# A minibinder on the helical face of a DUF4844 protein

The binder covers a largely helical surface of a DUF4844 domain-containing protein from Flavobacteriaceae, where nonpolar side chains lie among charged and polar ones. Every structure and outcome here is a computed prediction, not an assay result.

Target sequence: MKKCDLFFTEKINQIALDFKEVALSNNPTDKKYQEKIAVGLARFSEIYLETDSEDLDRICSYIEEIMDIVALESSDGQLSSFRYGFEPK

Starting binder: RRRRRRRRRRLELLITLAEIKFLKAFFDFLNSADDDDDEDEAEEHADEIFESALAFVEARADGFDDDEVEEVVEALRELRREALEEIRSRSQ

A model of the two together, with the target as the first chain:
Amino acid sequence: MKKCDLFFTEKINQIALDFKEVALSNNPTDKKYQEKIAVGLARFSEIYLETDSEDLDRICSYIEEIMDIVALESSDGQLSSFRYGFEPK
Amino acid sequence: RRRRRRRRRRLELLITLAEIKFLKAFFDFLNSADDDDDEDEAEEHADEIFESALAFVEARADGFDDDEVEEVVEALRELRREALEEIRSRSQ
């Protein structure tokens, strides 16, 4: 379980860098940020079944903090699906 | 060694988040500013944005030493310098 901490930090850093890229872009939109969330969450998919609920909450809380910094109000349901194991329909 | 890399990764995250905080606020200001804003007013706004980003860093500084926090502050100072250059470039 704890062997994943460096992996989580690295993948959260990648999401933060992608958000910085959108913030620097000519036309930052909610959709662009949400696309970066989708890419970032996909990076956790290979370890998803080995991640406990505390780890999932931590990942989502970090993404929510990054969303707050750029005033993004919604992940388009992606965090809920990730946290509870639902796939968007 | 592994602890050192993880600590470095957490510092890089704080730097990136502080930079996003600054950049988002700065470009929101630039996009909302109209032709009435002069260079001096724009520079005052950049300083206010810088101070707001510093407050953001201070709220998240627990767990980092003074040298690490200074690294984050230096990244913000560089962004402030670039923001002032951008303001002056648009005014010319």

Substitutions always refer to the binder, whose first helix makes most of the contacts. Each trial modifies the baseline, the best design so far.

## Both binder helices against the target

Trial 1, p.Lys24Phe/p.Phe56Met, replaces a lysine resting on target Val70 and a second-helix phenylalanine resting on target Ile69. Predicted affinity falls sharply. No reliable pose emerges; a rigid ring may fit poorly at 24, or methionine may be an inadequate replacement at 56.

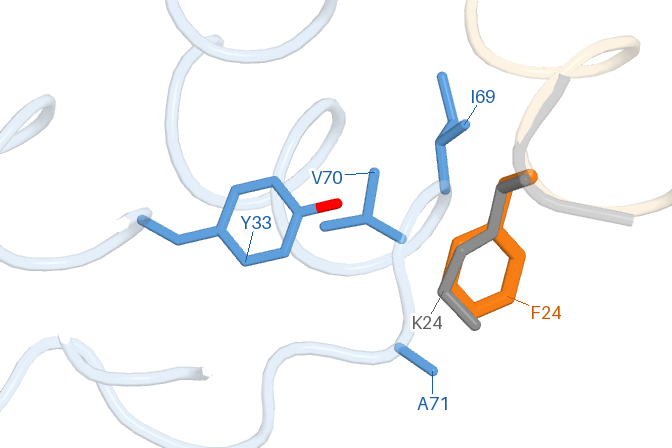
Binder p.Lys24Phe near target Ile69 and Val70, with the old side chain gray, the new one orange and target residues blue. Here and below, any dashes link polar atoms that lie close in one sampled model; the text goes by what most predictions agree on, which may be fewer bonds.

In trial 2, p.Leu13Arg/p.Arg60Glu, the original leucine packs against target Ile12, Asn13 and Tyr62, while the second-helix arginine forms a salt bridge with target Glu65. The variant underperforms in silico. Binder Arg13 retains only Tyr62, and binder Glu60 puts negative charge beside Glu65, so lost packing and repulsion could both contribute.

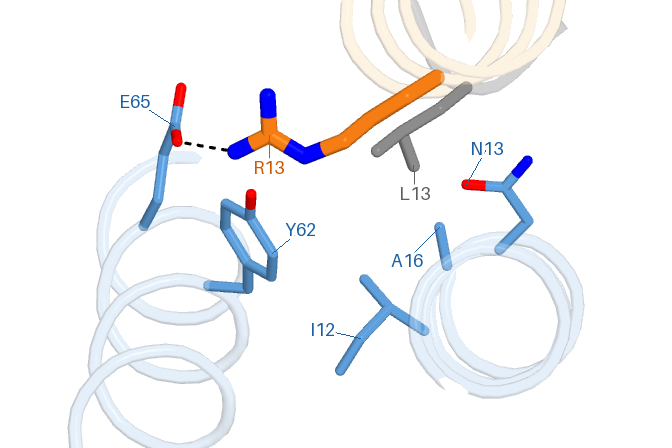
Binder p.Leu13Arg with target Ile12, Asn13 and Tyr62.

Trial 3, p.Glu19Ala/p.Lys21Leu, changes a glutamate salt-bridged to target Lys20 and a lysine grazing target Ile69. Predicted affinity is much lower. Without a dependable pose, the contacts cannot explain why.

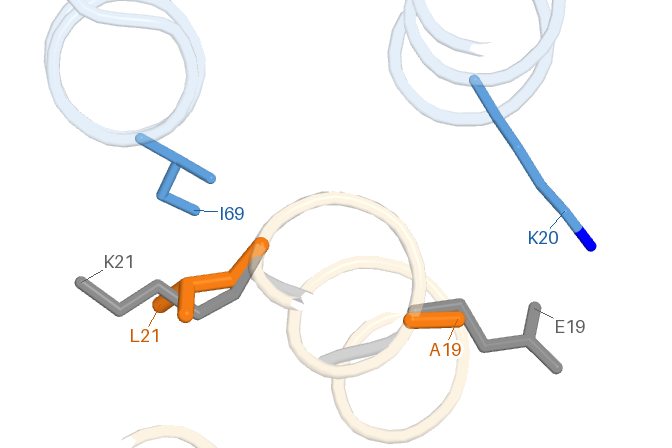
Binder p.Glu19Ala/p.Lys21Leu laid onto the baseline pose, with target Lys20 and Ile69.

Trial 4 is p.Arg9Gln/p.Lys21Phe. Binder Arg9 lies against target Thr9 and makes a backbone hydrogen bond with target Asn13; binder Lys21 skims target Ile69. Predicted affinity is about level, so the baseline stays. The glutamine keeps those contacts and hydrogen-bonds to the backbone of target Leu6, and the ring packs on Ile69. Extra contacts evidently need not bring a gain.

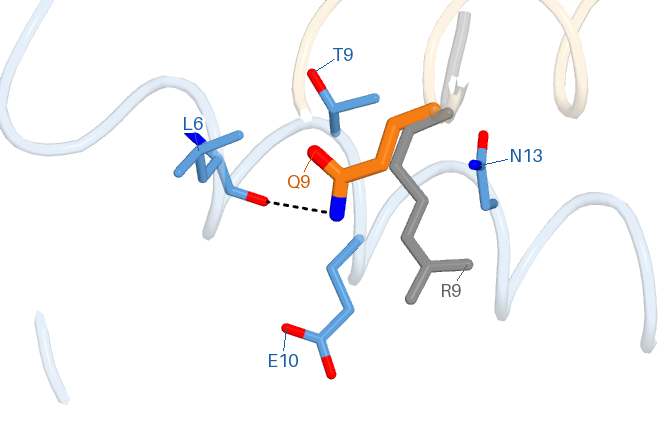
Binder p.Arg9Gln with target Leu6, Thr9 and Asn13.

## The middle of the first helix and its flanks

Trial 5, p.Ile20Leu/p.Glu58Arg, alters an isoleucine touching target Ala16, Lys20 and Ile69, and a second-helix glutamate with no lasting target contact. The variant outperforms the baseline in silico, and both substitutions carry forward. Binder Leu20 gives up Ala16 but adds target Phe19 and Val70, while binder Thr16 gains a hydrogen bond to target Asn13. Leucine, branching farther from the backbone, may fit this nonpolar patch better. Binder Arg58 stays off the target, though an indirect contribution remains possible.

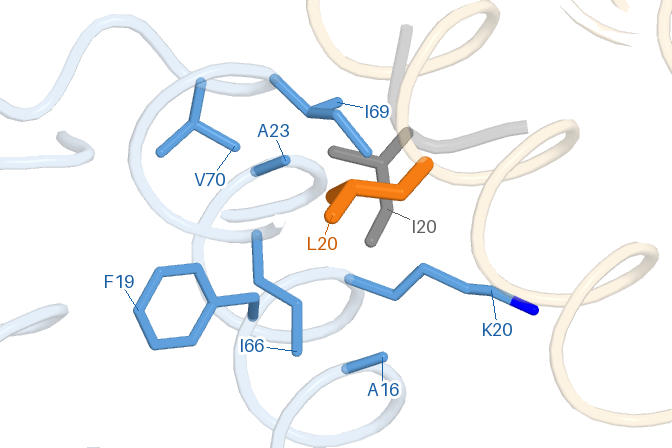
Binder p.Ile20Leu with target Phe19, Lys20, Ile69 and Val70.

For trial 6, p.Arg10Glu/p.Lys21Tyr, the arginine only brushes target Thr9, and the lysine now packs against target Ile69. Predicted affinity hardly moves, and neither substitution is kept. The new residues make the same contacts, suggesting tolerant positions at the rim.

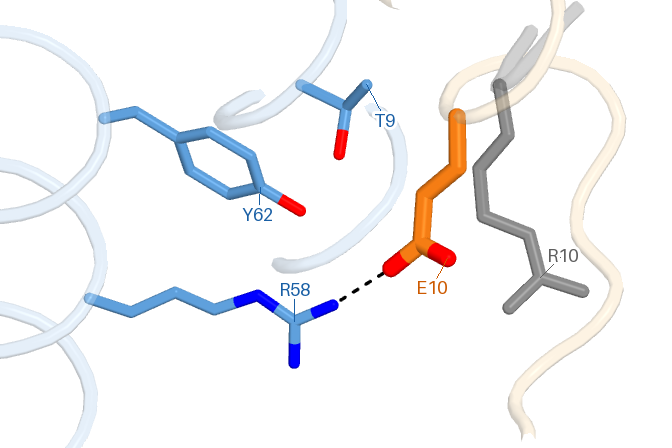
Binder p.Arg10Glu with target Thr9, Arg58 and Tyr62.

Trial 7, p.Leu13Val/p.Arg60Leu, replaces the leucine lying among target Thr9, Ile12, Asn13 and Tyr62, and the arginine paired with target Glu65. It underperforms badly in silico. The pose is uncertain, but valine has less reach and favors helices less, and leucine cannot form a salt bridge.

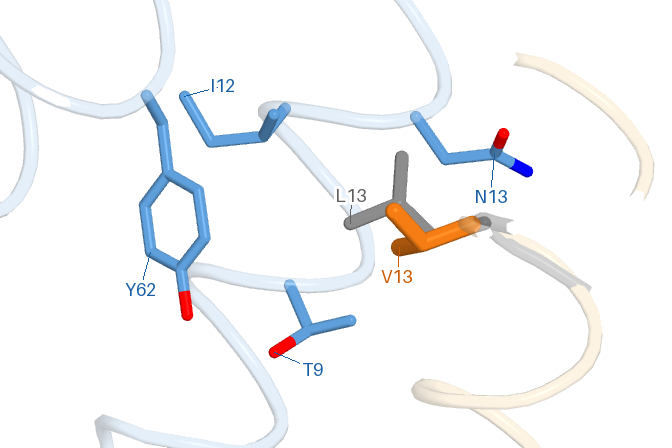
Binder p.Leu13Val laid onto the baseline pose, with target Thr9, Ile12, Asn13 and Tyr62.

In trial 8, p.Thr16Leu/p.Leu20Met, the threonine hydrogen-bonds to target Asn13 and touches target Ala16 and Leu17; the original leucine contacts target Phe19, Lys20, Ile69 and Val70. Predicted affinity falls steeply. No trustworthy pose results. Leucine at 16 lacks the hydroxyl and may crowd its neighbors, while flexible methionine may fit less snugly at 20.

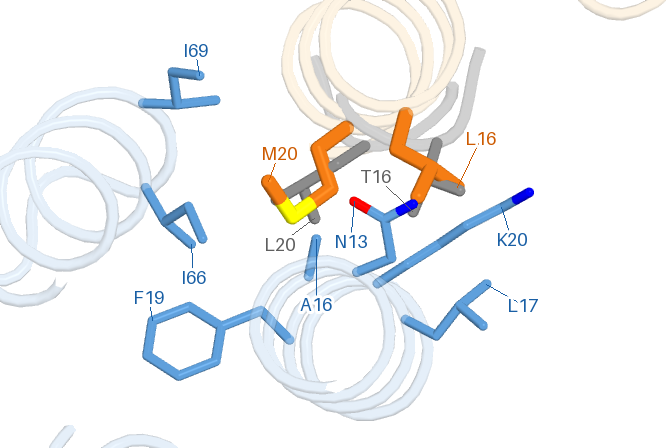
Binder p.Thr16Leu/p.Leu20Met with target Asn13, Ala16, Phe19 and Ile69.

Trial 9, p.Leu13Tyr/p.Leu17Tyr, exchanges the leucine beside target Thr9, Ile12, Asn13 and Tyr62, and another against target Ile66 and Ile69. Predicted affinity is far lower. Binder Tyr13 loses Ile12 and Asn13, while binder Tyr17 adds target Ala16, Glu65 and a hydrogen bond to the Tyr62 backbone. Two rings one turn apart may be too bulky to seat well.

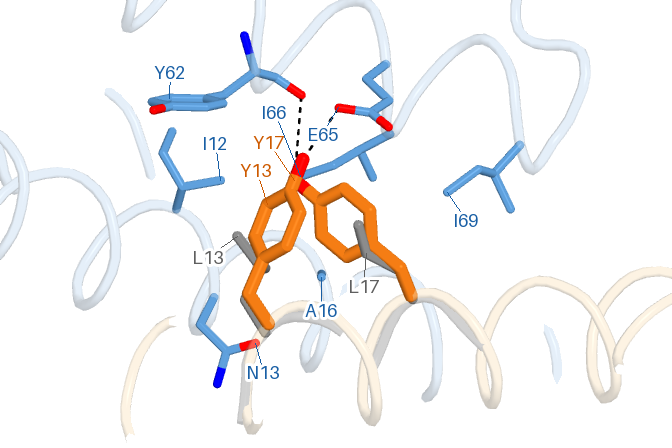
Binder p.Leu13Tyr/p.Leu17Tyr with target Ile12, Tyr62, Ile66 and Ile69.

Trial 10, p.Leu13Met/p.Leu17His, starts from the same two leucines and their contacts. This pair underperforms in silico. The methionine loses target Asn13, the histidine adds target Tyr62, and binder Arg6 slips off target Leu6. A subtly shifted helix could be responsible, but neither substitution is isolated.

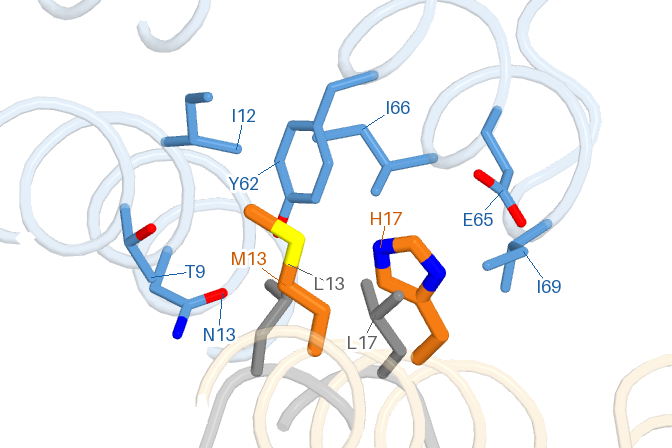
Binder p.Leu13Met/p.Leu17His with target Asn13, Tyr62, Ile66 and Ile69.

## The ends and edges of the interface

Trial 11, p.Arg6Ala/p.Lys24Met, changes an arginine against target Leu6 and a lysine spanning target Ala23 and Val70. Predicted affinity falls. The alanine touches target Met1 instead, and the methionine keeps only Val70. Reduced packing at either end, or the missing lysine charge, may account for this.

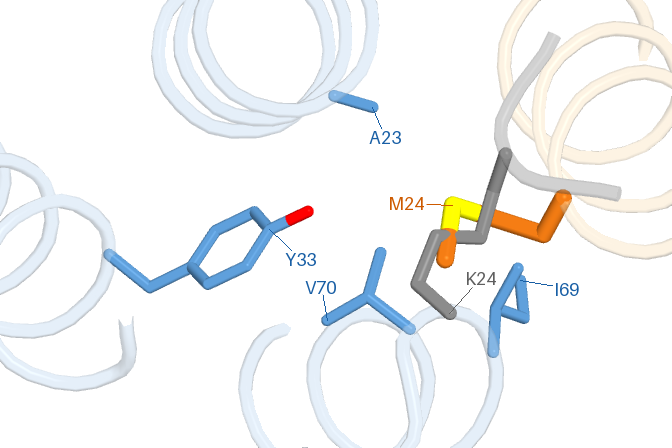
Binder p.Lys24Met with target Ala23 and Val70.

Trial 12, p.Glu12Asp/p.Glu19Gln, concerns two glutamates, the first grazing target Asn13 and the second salt-bridged to target Lys20. Predicted affinity is essentially unchanged, leaving the baseline in place. The aspartate still grazes Asn13, and the glutamine hydrogen-bonds to Lys20, so charge at 19 appears optional.

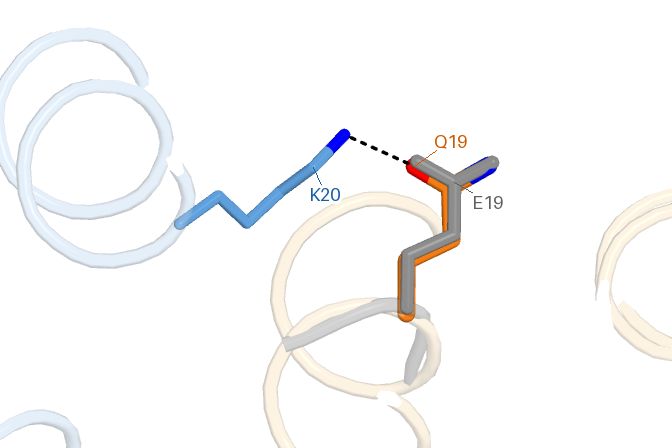
Binder p.Glu19Gln with target Lys20.

In trial 13, p.Arg6Ser/p.Glu19Ser, the outgoing residues touch target Leu6 and Lys20, respectively. The variant roughly matches the baseline in silico and is not retained. Binder Ser6 still reaches Leu6, but binder Ser19 has no steady partner. The salt bridge seems dispensable, so its loss alone is unlikely to explain trial 3.

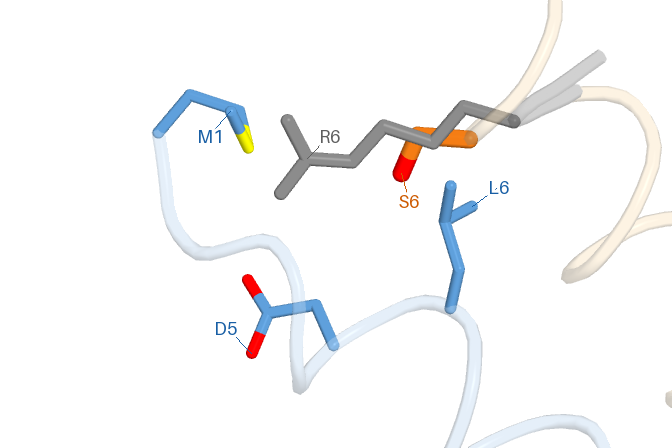
Binder p.Arg6Ser with target Met1, Asp5 and Leu6.

Trial 14, p.Arg6Leu/p.Leu17Gln, replaces the arginine on target Leu6 and the leucine on target Ile66 and Ile69. Predicted affinity rises, making this the new baseline. The incoming leucine packs against target Met1, Asp5 and Leu6, plausibly securing the start of the helix, while the glutamine keeps only Ile69. Binder Thr16 also reaches target Lys20, and binder Arg10 approaches the like-charged target Arg58. The gain belongs to the pair, since neither is tried alone.

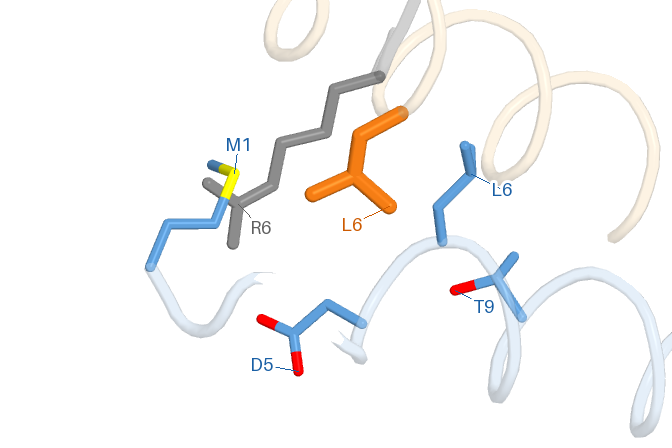
Binder p.Arg6Leu with target Met1, Asp5 and Leu6.

## Central contacts and their outer neighbors

Trial 15, p.Glu19Asp/p.Leu20Phe, changes the glutamate paired with target Lys20 and the leucine among target Phe19, Lys20, Ile69 and Val70. Predicted affinity is much lower. No pose is convincing. Since 19 tolerates glutamine and serine, crowding by the ring is the likelier cause, although aspartate could also weaken the helix.

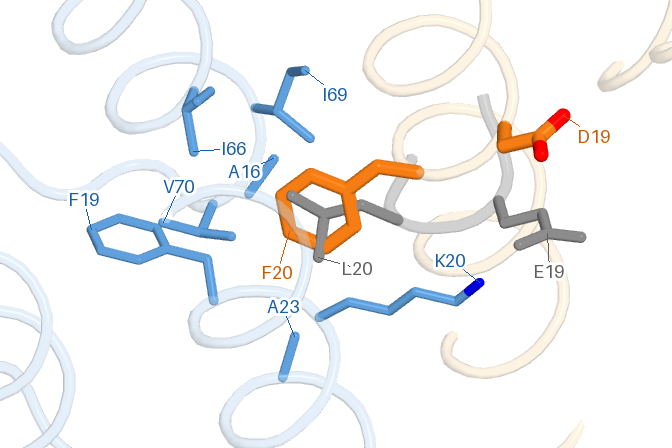
Binder p.Glu19Asp/p.Leu20Phe with target Phe19, Lys20, Ile69 and Val70.

In trial 16, p.Arg5Ile/p.Leu13Tyr, the arginine rests on target Leu6 and the leucine on target Ile12, Asn13 and Tyr62. The design underperforms in silico. Isoleucine preserves the Leu6 contact. Tyrosine adds target Ala16 and Ile66, with hydrogen bonds to target Glu65 and the Tyr62 backbone, but binder Thr16 loses its bond to Asn13. The ring may gain contacts at the expense of neighboring fit.

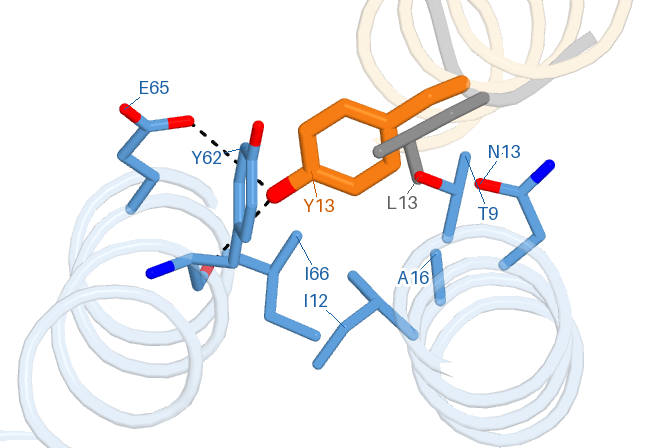
Binder p.Leu13Tyr with target Ile12, Asn13, Tyr62 and Glu65.

Trial 17, p.Glu12Asn/p.Lys21Phe, alters the glutamate skimming target Asn13 and the lysine against target Ile69. Predicted affinity holds about steady, and the baseline stands. Both replacements keep those contacts, again suggesting that a ring at 21 offers little.

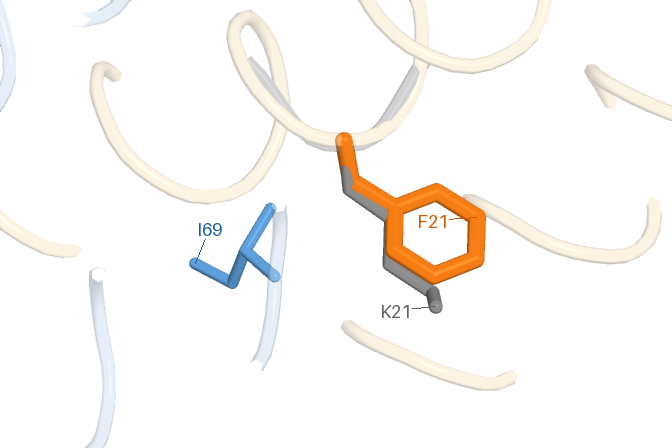
Binder p.Lys21Phe with target Ile69.

Trial 18, p.Arg5Lys/p.Arg10Met, replaces one arginine on target Leu6 and another near target Arg58. In silico it performs about as well as the baseline and is not adopted. The lysine keeps Leu6, while the methionine lightly touches target Thr9 and Tyr62. Removing the like-charge pairing brings no clear benefit, perhaps because water screens it.

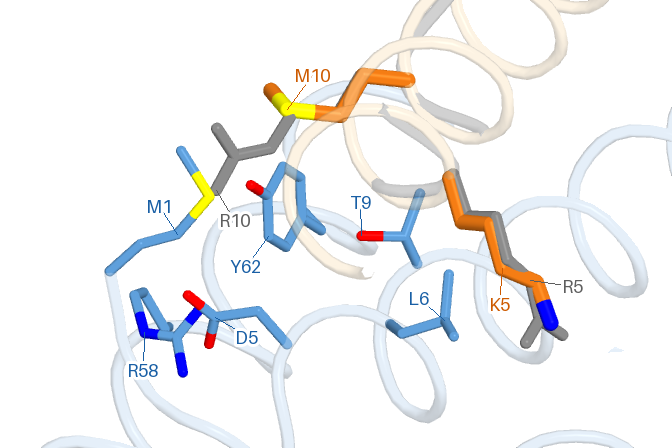
Binder p.Arg5Lys/p.Arg10Met with target Leu6, Thr9, Arg58 and Tyr62.

## The whole interface

The best design comes from trial 14 and carries p.Arg6Leu/p.Leu17Gln/p.Ile20Leu/p.Glu58Arg. Its interface is confidently modelled, and its predicted affinity is far higher than the starting binder's.

Final binder: RRRRRLRRRRLELLITQAELKFLKAFFDFLNSADDDDDEDEAEEHADEIFESALAFVRARADGFDDDEVEEVVEALRELRREALEEIRSRSQ

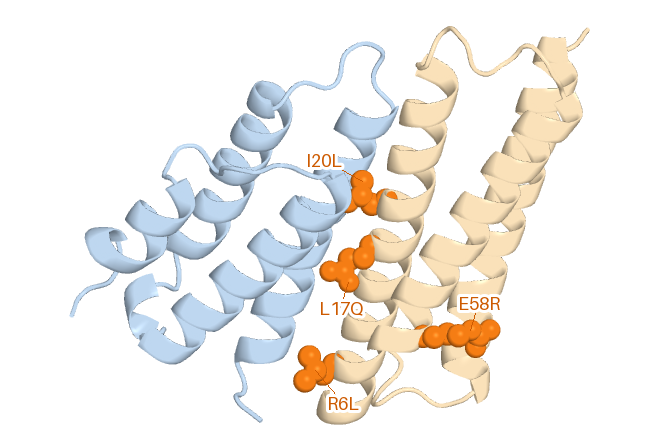
The final complex, with the target pale blue, the binder pale orange and side chains that differ from the start as orange spheres.

Because substitutions come in pairs, preferences at single positions remain inferences. The predictions favor leucine at binder 13, against target Ile12, Asn13 and Tyr62, and at binder 20, against target Phe19, Lys20, Ile69 and Val70. Between them, they favor a small hydrogen-bonding threonine at 16, facing target Asn13. Leucine at 6, covering target Met1, Asp5 and Leu6, is favored together with glutamine at 17, beside target Ile69.

They also support keeping binder Lys24 against target Val70, Phe56 against target Ile69, and Arg60, although its earlier salt bridge is not evident in the final model. Binder positions 5, 9, 10, 12, 19 and 21 accept some variation without predicted gain, though the alanine-19/leucine-21 pair and the variant with aspartate at 19 fare badly.

The predictions argue against rings at binder 13, 17, 20 or 24, and against trading either central leucine for methionine or shortening 13 to valine. Above all, they favor well-fitted, medium-sized side chains at the center over bulkier ones that simply touch more of the target.